# Swaps in an antibody against a Stanieria DUF2007 protein

The target is the DUF2007 domain-containing protein from Stanieria: MSWITVRMTKARWEAELMQQILAAYDIPSRVIDIGVGIYFGQGSQAALQVHTKNQWTALLLLSSPEDH

The starting antibody Fv, numbered sequentially along each chain, is: VH: EVQLVESGGGLVQPGGSLRLSCAASGFTSSDGEMHWVRQAPGKGLEWLGEIDTSNGETDYADSVKGRFTISADTSKNTAYLQMNSLRAEDTAVYYCARNSDENGLNALAYWGQGTLVTVSS VL: DIQMTQSPSSLSASVGDRVTITCRASQDVIFNLAWYQQKPGKAPKLLIYSTDLLKSGVPSRFSGSGSGTDFTLTISSLQPEDFATYYCQQLNSDSKTFGQGTKVEIK

This is the structural model for those sequences.
Amino acid sequence: MSWITVRMTKARWEAELMQQILAAYDIPSRVIDIGVGIYFGQGSQAALQVHTKNQWTALLLLSSPEDH
Amino acid sequence: EVQLVESGGGLVQPGGSLRLSCAASGFTSSDGEMHWVRQAPGKGLEWLGEIDTSNGETDYADSVKGRFTISADTSKNTAYLQMNSLRAEDTAVYYCARNSDENGLNALAYWGQGTLVTVSS
Amino acid sequence: DIQMTQSPSSLSASVGDRVTITCRASQDVIFNLAWYQQKPGKAPKLLIYSTDLLKSGVPSRFSGSGSGTDFTLTISSLQPEDFATYYCQQLNSDSKTFGQGTKVEIK
Repeated sequence: MSWITVRMTKARWEAELMQQILAAYDIPSRVIDIGVGIYFGQGSQAALQVHTKNQWTALLLLSSPEDH
Repeated sequence: EVQLVESGGGLVQPGGSLRLSCAASGFTSSDGEMHWVRQAPGKGLEWLGEIDTSNGETDYADSVKGRFTISADTSKNTAYLQMNSLRAEDTAVYYCARNSDENGLNALAYWGQGTLVTVSS
Repeated sequence: DIQMTQSPSSLSASVGDRVTITCRASQDVIFNLAWYQQKPGKAPKLLIYSTDLLKSGVPSRFSGSGSGTDFTLTISSLQPEDFATYYCQQLNSDSKTFGQGTKVEIK
């Protein structure tokens, strides 16, 4: 059962917010930093990952109204 | 600084067994996924399987499920590929590969040099 | 397992040409797709991960695009050192299947 990326964000805090949304529905997730050179005043790009079995549920829970 | 080194390749008869090793060094974390990928002479890359070194969970390609087993010894930073019931079509260069510490995106950032397995009478 | 189909299987192009290689997945892989370059006798080398993110040290003439099931690797101006075979790989399922490869010959 693999981890897969369901969102890429420009800052880590955005992925952590989405992780809290998933946690409210008992979906395990992890946040992975993607950049090098993350320094002062700027968050890193990040990946939000879930297990493969949860990918479509996570995508649904994280969708915005504009995704329709 | 980061290295993956495969070993254990060689000549083996059909029906035989062989164990490959992949020694990893230069990584700052043992967390990650170690993958095995093979390439038959003149052919493309074929993903064989992986092990998540944090919990020991494995996944396999359908083509090798039941014959091949992936394991790891995290104290040695080494992954293993146990190959049983070998066939001529298993003749290939076998690579181990790993994601980077930063790339939870499941991309294979590091590759070994490969070890040749030849299955022939 | 998700099937990955590359097109074309091989191509010939001149230095300076724009080269496009496509990869199609049998199922939605979102953006979990990587591109690799392999030269004869060498291990594969990661070029692009997550569809369009260049690995550090990869020349900017390489780019990736796509989503879902259809993905593209583009070399904006082919160089002599780009003679190689290129592979896509999906990483969206428990199996991590490769495409069959595209051989790029420089002529």

The structures and effects described here are a model's predictions, plausible but unverified by measurement.

## VL S93T

VL S93, in CDR-L3, only grazes target S2, I4 and T52. May I ask whether VL S93T is bad news for binding?

No, it is predicted to be neither good nor bad. Threonine still brushes S2 and T52, so its extra methyl group seems to fit without contributing much. The starting design remains the current lead.

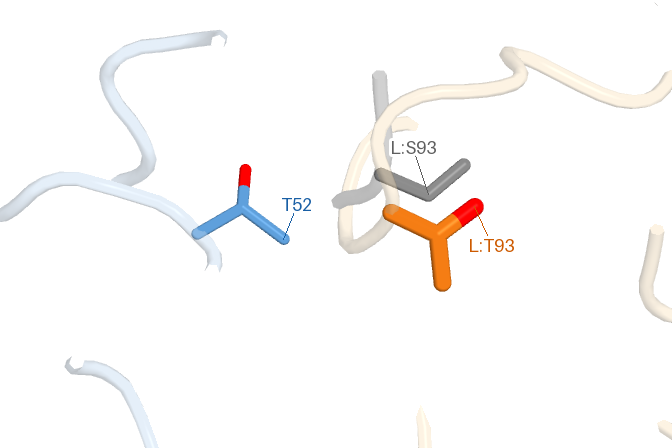
VL S93T near target T52, with the old side chain gray, the new one orange and target residues blue. In every panel, a dashed line is a polar contact in that particular model; the text counts only contacts that most of the models share.

## VH D59N and VL D94S

VH D59, in CDR-H2, hydrogen-bonds to target S2. VL D94, in CDR-L3, packs against target M1 and hydrogen-bonds to T52 and to both the side chain and backbone of S2. I can only afford variants that improve binding, so does VH D59N with VL D94S qualify?

It doesn't; predicted binding falls sharply, and the model cannot place the antibody reliably. Both swaps remove a negative charge near the target's amino terminus, but this step cannot tell their effects apart. The pair is dropped.

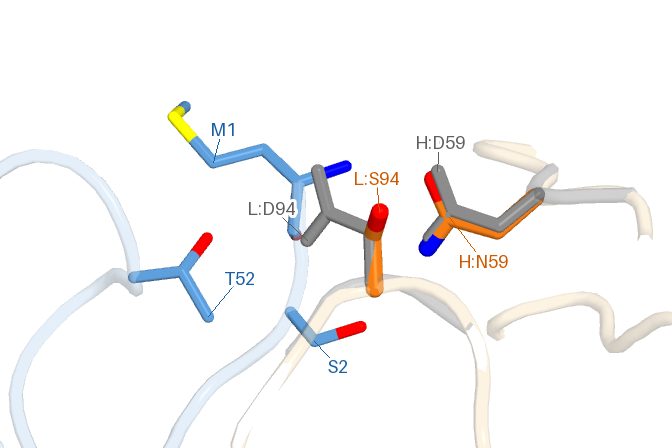
VL D94S and VH D59N, laid onto the earlier pose, with target M1, S2 and T52.

## VL D28E

VL D28, in CDR-L1, rests against target W56. Is VL D28E predicted to strengthen or weaken binding?

Neither; predicted binding stays about the same. The longer glutamate also rests on W56, suggesting that this contact tolerates extra length. The current lead stands.

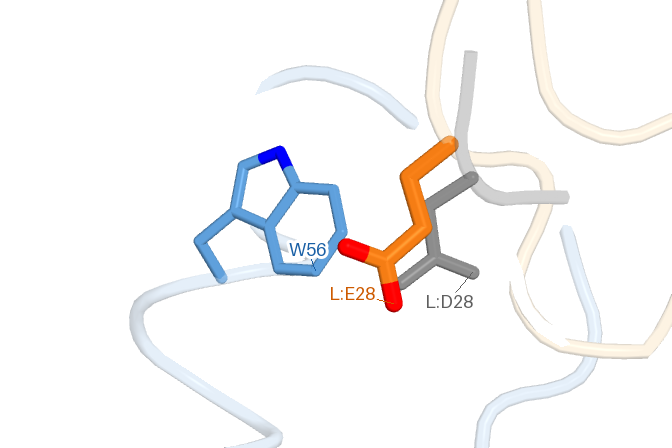
VL D28E beside target W56.

## VL D94Y

VL D94 touches target M1 and hydrogen-bonds to S2 and T52. Might VL D94Y be expected to bind more poorly?

Yes, much poorer binding is expected, and no dependable complex emerges. A bulky, uncharged ring probably cannot reproduce the compact hydrogen bonding of a carboxylate. Aspartate stays.

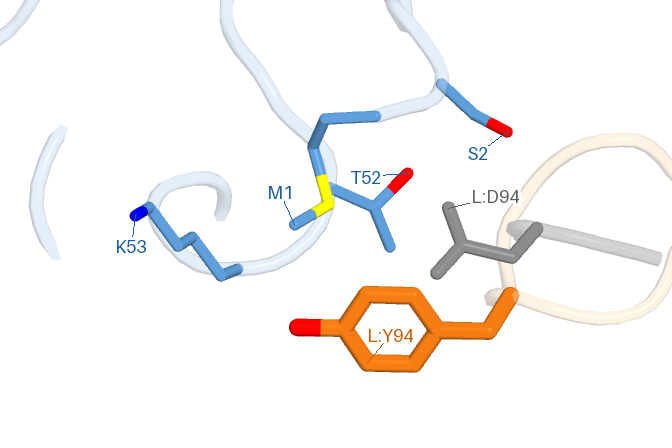
VL D94Y with target M1, S2, T52 and K53.

## VL S50D

VL S50, in CDR-L2, makes only glancing contact with target M8. Is VL S50D likely to be harmful to binding?

Yes, it is predicted to be very harmful, leaving the binding mode uncertain. So light a contact does not explain the loss, though a charge beside the nonpolar methionine may be costly to strip of water. The swap is discarded.

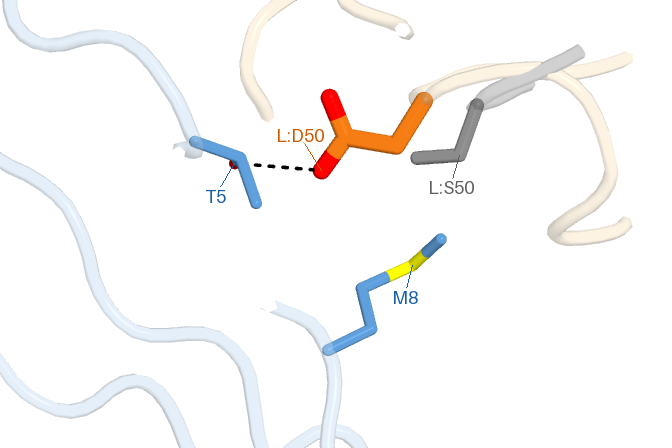
VL S50D near target T5 and M8.

## VL D94E

VL D94E keeps the charge of the residue that contacts target M1, S2 and T52 while lengthening it by one carbon. If you don't mind my asking, is that bad news?

Yes, very bad news for predicted binding: the model finds no convincing fit, and the swap is dropped. Charge alone appears insufficient. With serine and tyrosine variants also faring badly, the site probably needs a carboxylate at aspartate's exact reach.

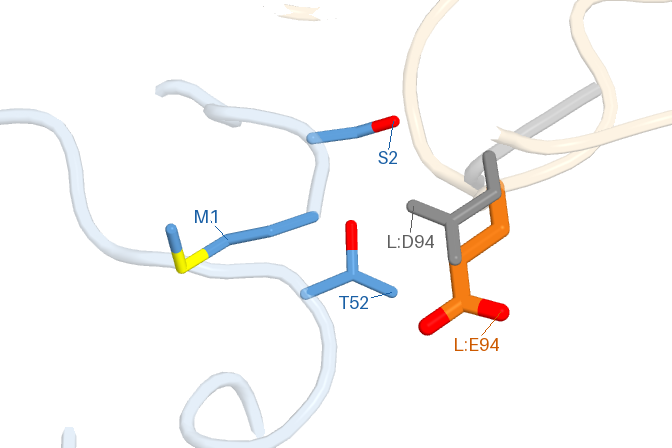
VL D94E with target M1, S2 and T52.

## VH D59N

Here VH D59, which hydrogen-bonds to target S2, changes on its own. With a budget only for better binders, does VH D59N qualify?

It doesn't; predicted binding is flat, so the current lead is unchanged. Asparagine keeps the bond to S2, which apparently needs no charge. This points to VL D94S as the likely source of the earlier pair's loss.

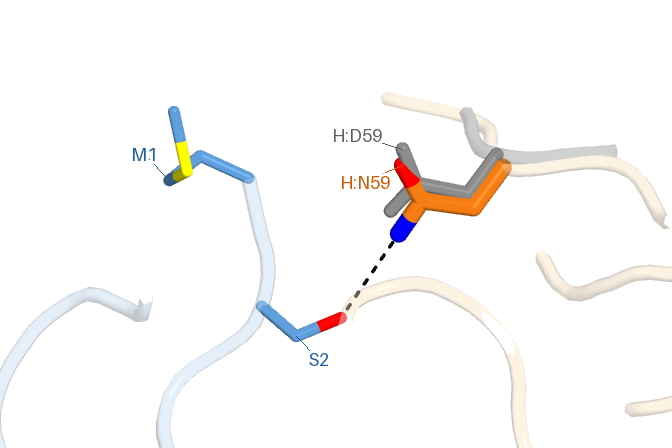
VH D59N beside target M1 and S2.

## VL I30A and VL N92A

VL I30, in CDR-L1, packs against target L59, while VL N92, in CDR-L3, hydrogen-bonds to Q55 on the same helix. Is VL I30A with VL N92A predicted to strengthen or weaken binding?

It is predicted to weaken it greatly, and no trustworthy arrangement is found. The alanines probably give up both nonpolar packing and a hydrogen bond along the helix, though their shares of the loss are unknown. Neither is kept.

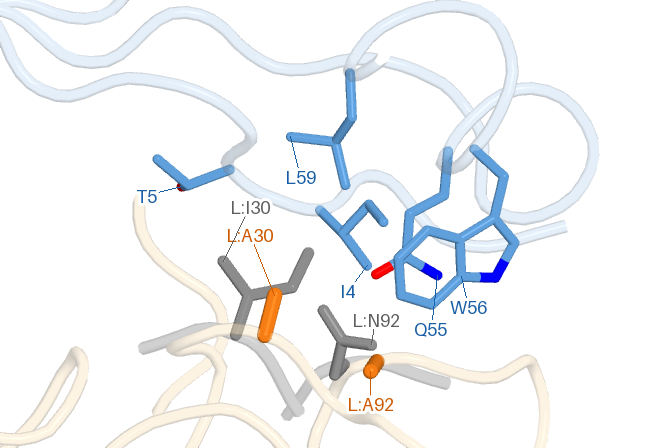
VL N92A and VL I30A with target I4, T5, Q55, W56 and L59.

## VH L105H

VH L105, in CDR-H3, lies against I34 in a target loop. Might VH L105H be expected to bind more poorly?

No; it is predicted to bind far better, and it becomes the current lead. Histidine hydrogen-bonds to target R30 and packs against I32, both on a strand. Elsewhere, VH D59 gains packing on target M1 and a bond to the S2 backbone. The ring probably suits this mixed surface because it offers a flat face for packing and a polar nitrogen that leucine lacks.

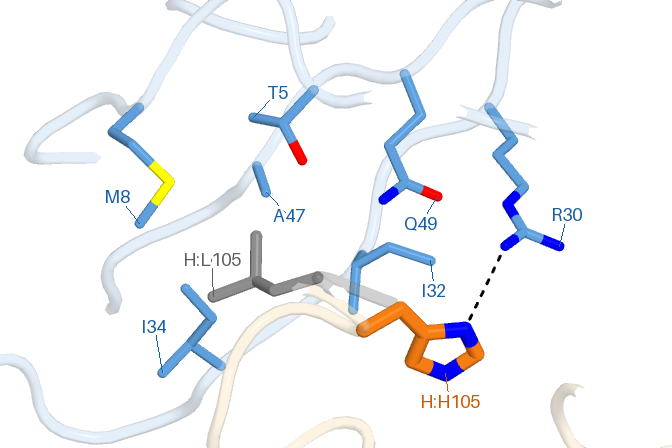
VH L105H among target T5, M8, R30, I32, I34, A47 and Q49.

## VH E50D and VL Y49S

In the current lead, VH E50 in CDR-H2 just brushes target S2, and the framework residue VL Y49 just brushes M8. Is VH E50D with VL Y49S likely to be harmful?

No, the pair is predicted to be neutral and is not carried forward. The aspartate still grazes S2, while the serine has no lasting contact with the target. Both positions appear peripheral in this pose.

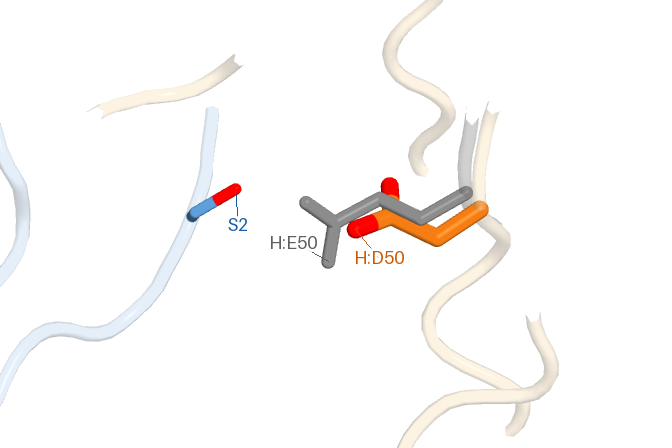
VH E50D near target S2.

## VH G104A

VH G104, in CDR-H3, hydrogen-bonds through its backbone to target Q49. May I ask whether VH G104A is bad news?

Yes, the predicted loss is large, and the model no longer settles on a complex. Alanine has the same backbone atoms, so its methyl group may crowd the target or disfavor a loop shape that glycine allows. Glycine stays.

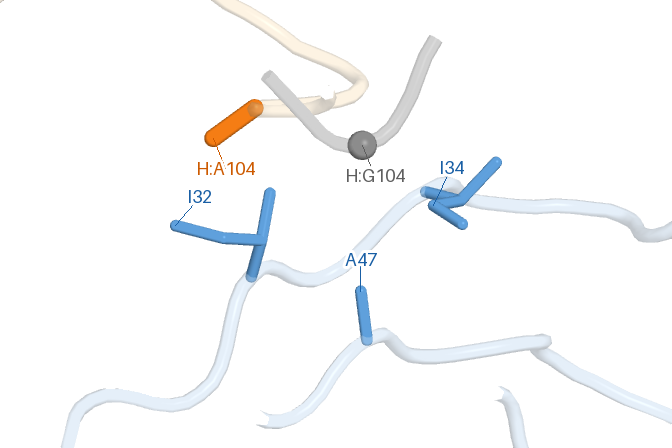
VH G104A, laid onto the earlier pose, with target I32, I34 and A47.

## VL N32H and VL S50G

VL N32, in CDR-L1, hydrogen-bonds to the backbone of target T5, and VL S50 lightly touches M8. If I can fund only improvements, does VL N32H with VL S50G qualify?

It doesn't; predicted binding drops steeply, with no reliable placement on the target. Histidine might miss the backbone bond, or glycine might loosen CDR-L2, but the two cannot be separated here. Both are set aside.

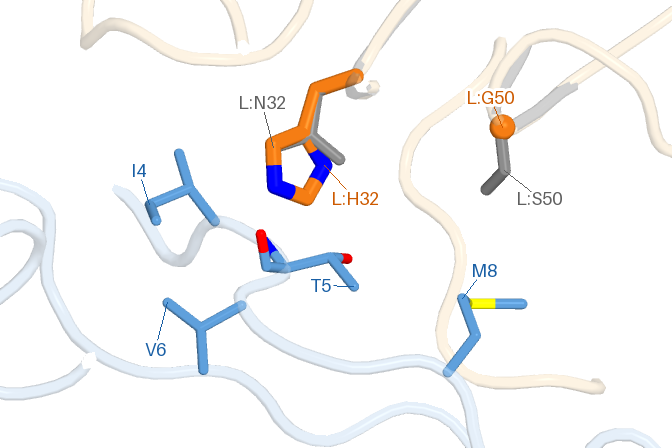
VL N32H and VL S50G, laid onto the earlier pose, with target I4, T5, V6 and M8.

## VL N32G

This step changes only VL N32, the partner of the target's T5 backbone. Is VL N32G predicted to strengthen or weaken binding?

It is predicted to weaken it severely, leaving the pose in doubt. Glycine has no side chain to bond with the strand, which suggests that the asparagine amide is an anchor. The current lead keeps it.

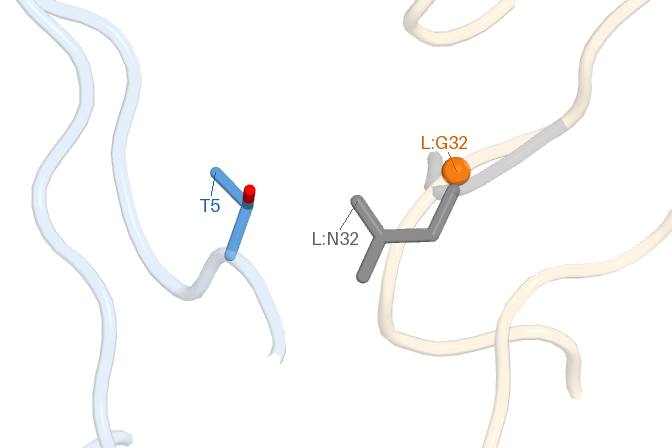
VL N32G beside target T5.

## VH N106E

VH N106, in CDR-H3, hydrogen-bonds to the target W3 backbone in the starting design but only skims T5 in the current lead. Might VH N106E be expected to bind more poorly?

Yes, far poorer binding is expected, and no credible complex forms in the model. The faint contact does not account for this, although a longer, charged side chain may fit badly against the strand. The swap is dropped.

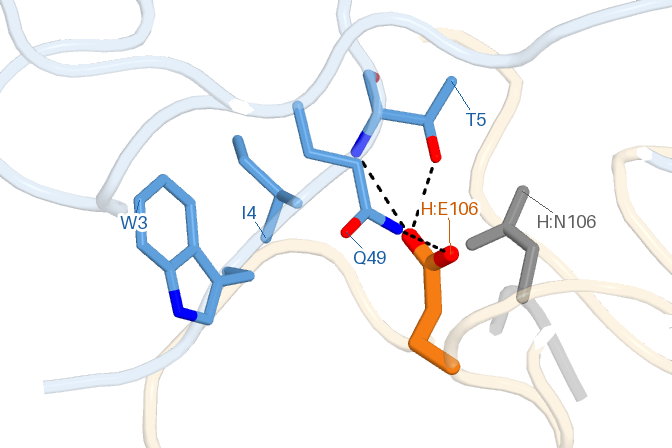
VH N106E with target W3, I4, T5 and Q49.

## VL L53S and VL N92W

VL L53, in CDR-L2, grazes target M8, and VL N92 hydrogen-bonds to Q55 through both side chain and backbone. Is VL L53S with VL N92W likely to be harmful?

Yes, it is predicted to be very harmful, and neither swap is kept. The serine loses steady contact. Tryptophan packs against target I4, V6, W56 and L59 and retains only the backbone bond to Q55.

The pose also shifts. VL I30 and VL N32 gain packing on target V6 and T5, respectively, but VH E33 loses its salt bridge to R30 and VH D59 lets go of M1. The large ring may be levering VH away, although it is never tested alone. Added local packing can evidently come at a price elsewhere.

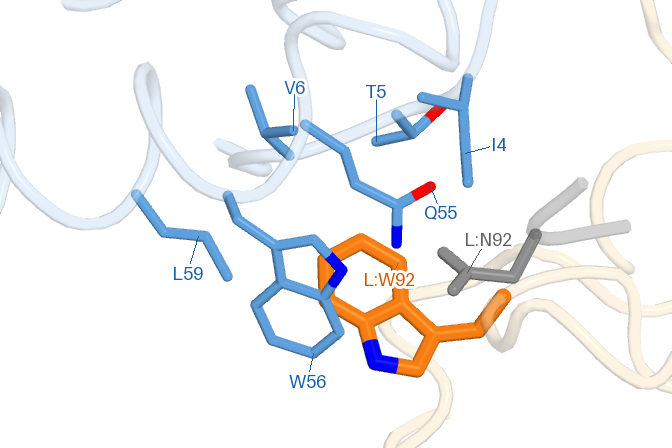
VL N92W among target I4, T5, V6, Q55, W56 and L59.

## VL D28N

VL D28 still lies against target W56. Would you say that VL D28N is bad news?

No, it is neither good nor bad for predicted binding, and the current lead stands. Asparagine touches W56 too. Together with the glutamate result, this suggests that neither charge nor exact length matters much here.

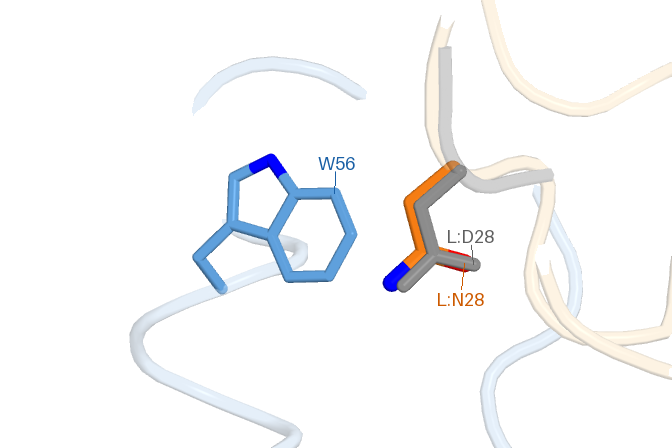
VL D28N beside target W56.

## VL I30F and VL S93T

VL I30 packs against target Q55, W56 and L59, while VL S93 grazes S2, I4 and T52. My budget covers only gains in binding, so does VL I30F with VL S93T qualify?

It qualifies; predicted binding goes up, and this variant becomes the current lead. Phenylalanine packs on Q55 and L59 but not W56, and threonine keeps the same faint contacts. VL D28 also leaves W56, and VL N92 loses its backbone bond to Q55.

The contacts alone do not explain the gain. Since VL S93T is neutral in the starting design, a broader nonpolar face against the helix is the likelier cause, but VL I30F is not tested separately.

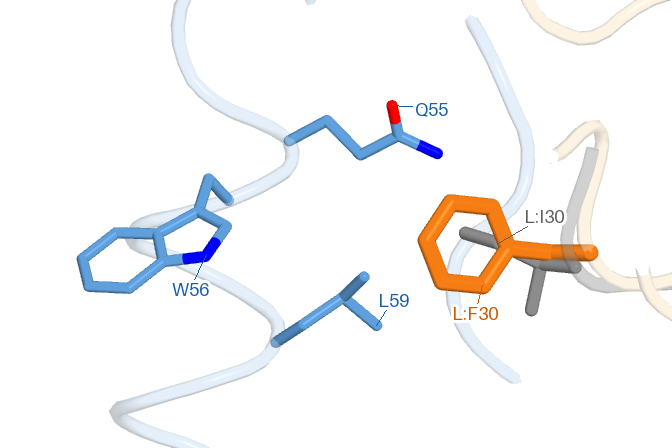
VL I30F with target Q55, W56 and L59.

## The resulting design

The best design overall carries VH L105H, VL I30F and VL S93T. It has a confidently modelled interface and is predicted to bind far better than the start.

Its sequence is: VH: EVQLVESGGGLVQPGGSLRLSCAASGFTSSDGEMHWVRQAPGKGLEWLGEIDTSNGETDYADSVKGRFTISADTSKNTAYLQMNSLRAEDTAVYYCARNSDENGHNALAYWGQGTLVTVSS VL: DIQMTQSPSSLSASVGDRVTITCRASQDVFFNLAWYQQKPGKAPKLLIYSTDLLKSGVPSRFSGSGSGTDFTLTISSLQPEDFATYYCQQLNTDSKTFGQGTKVEIK

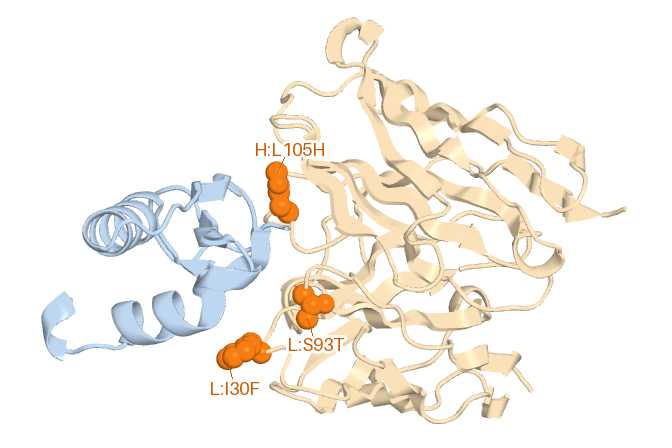
The whole final complex, with the target pale blue, the binder pale orange and side chains that differ from the start as orange spheres.

## What does this target want from a binder?

At the target's amino terminus, the predictions favor short polar side chains, above all aspartate at VL 94, which contacts M1, S2 and T52. VL K96 and VH D59 also bond to S2, and VH 59 accepts asparagine in the starting design.

Along the target's strands, they favor asparagine at VL 32 for the T5 backbone, with VL F31 lying across T5 to M8. Glycine at VH 104 bonds to Q49, and histidine at VH 105 engages R30 and I32, supported by the salt bridge from VH E33 to R30.

On the target's helix, they favor a large nonpolar residue at VL 30, probably phenylalanine, against L59, with asparagine at VL 92 bonding to Q55.

The predictions argue against replacing VL D94, VL N32 or VH G104, and against acidic residues at VL 50 or VH 106, however light their contacts look. Alanine or tryptophan at VL 92 is suspect, though each appears only in a pair. Conservative swaps at VL 28 or VL 93 alone are expected to change little.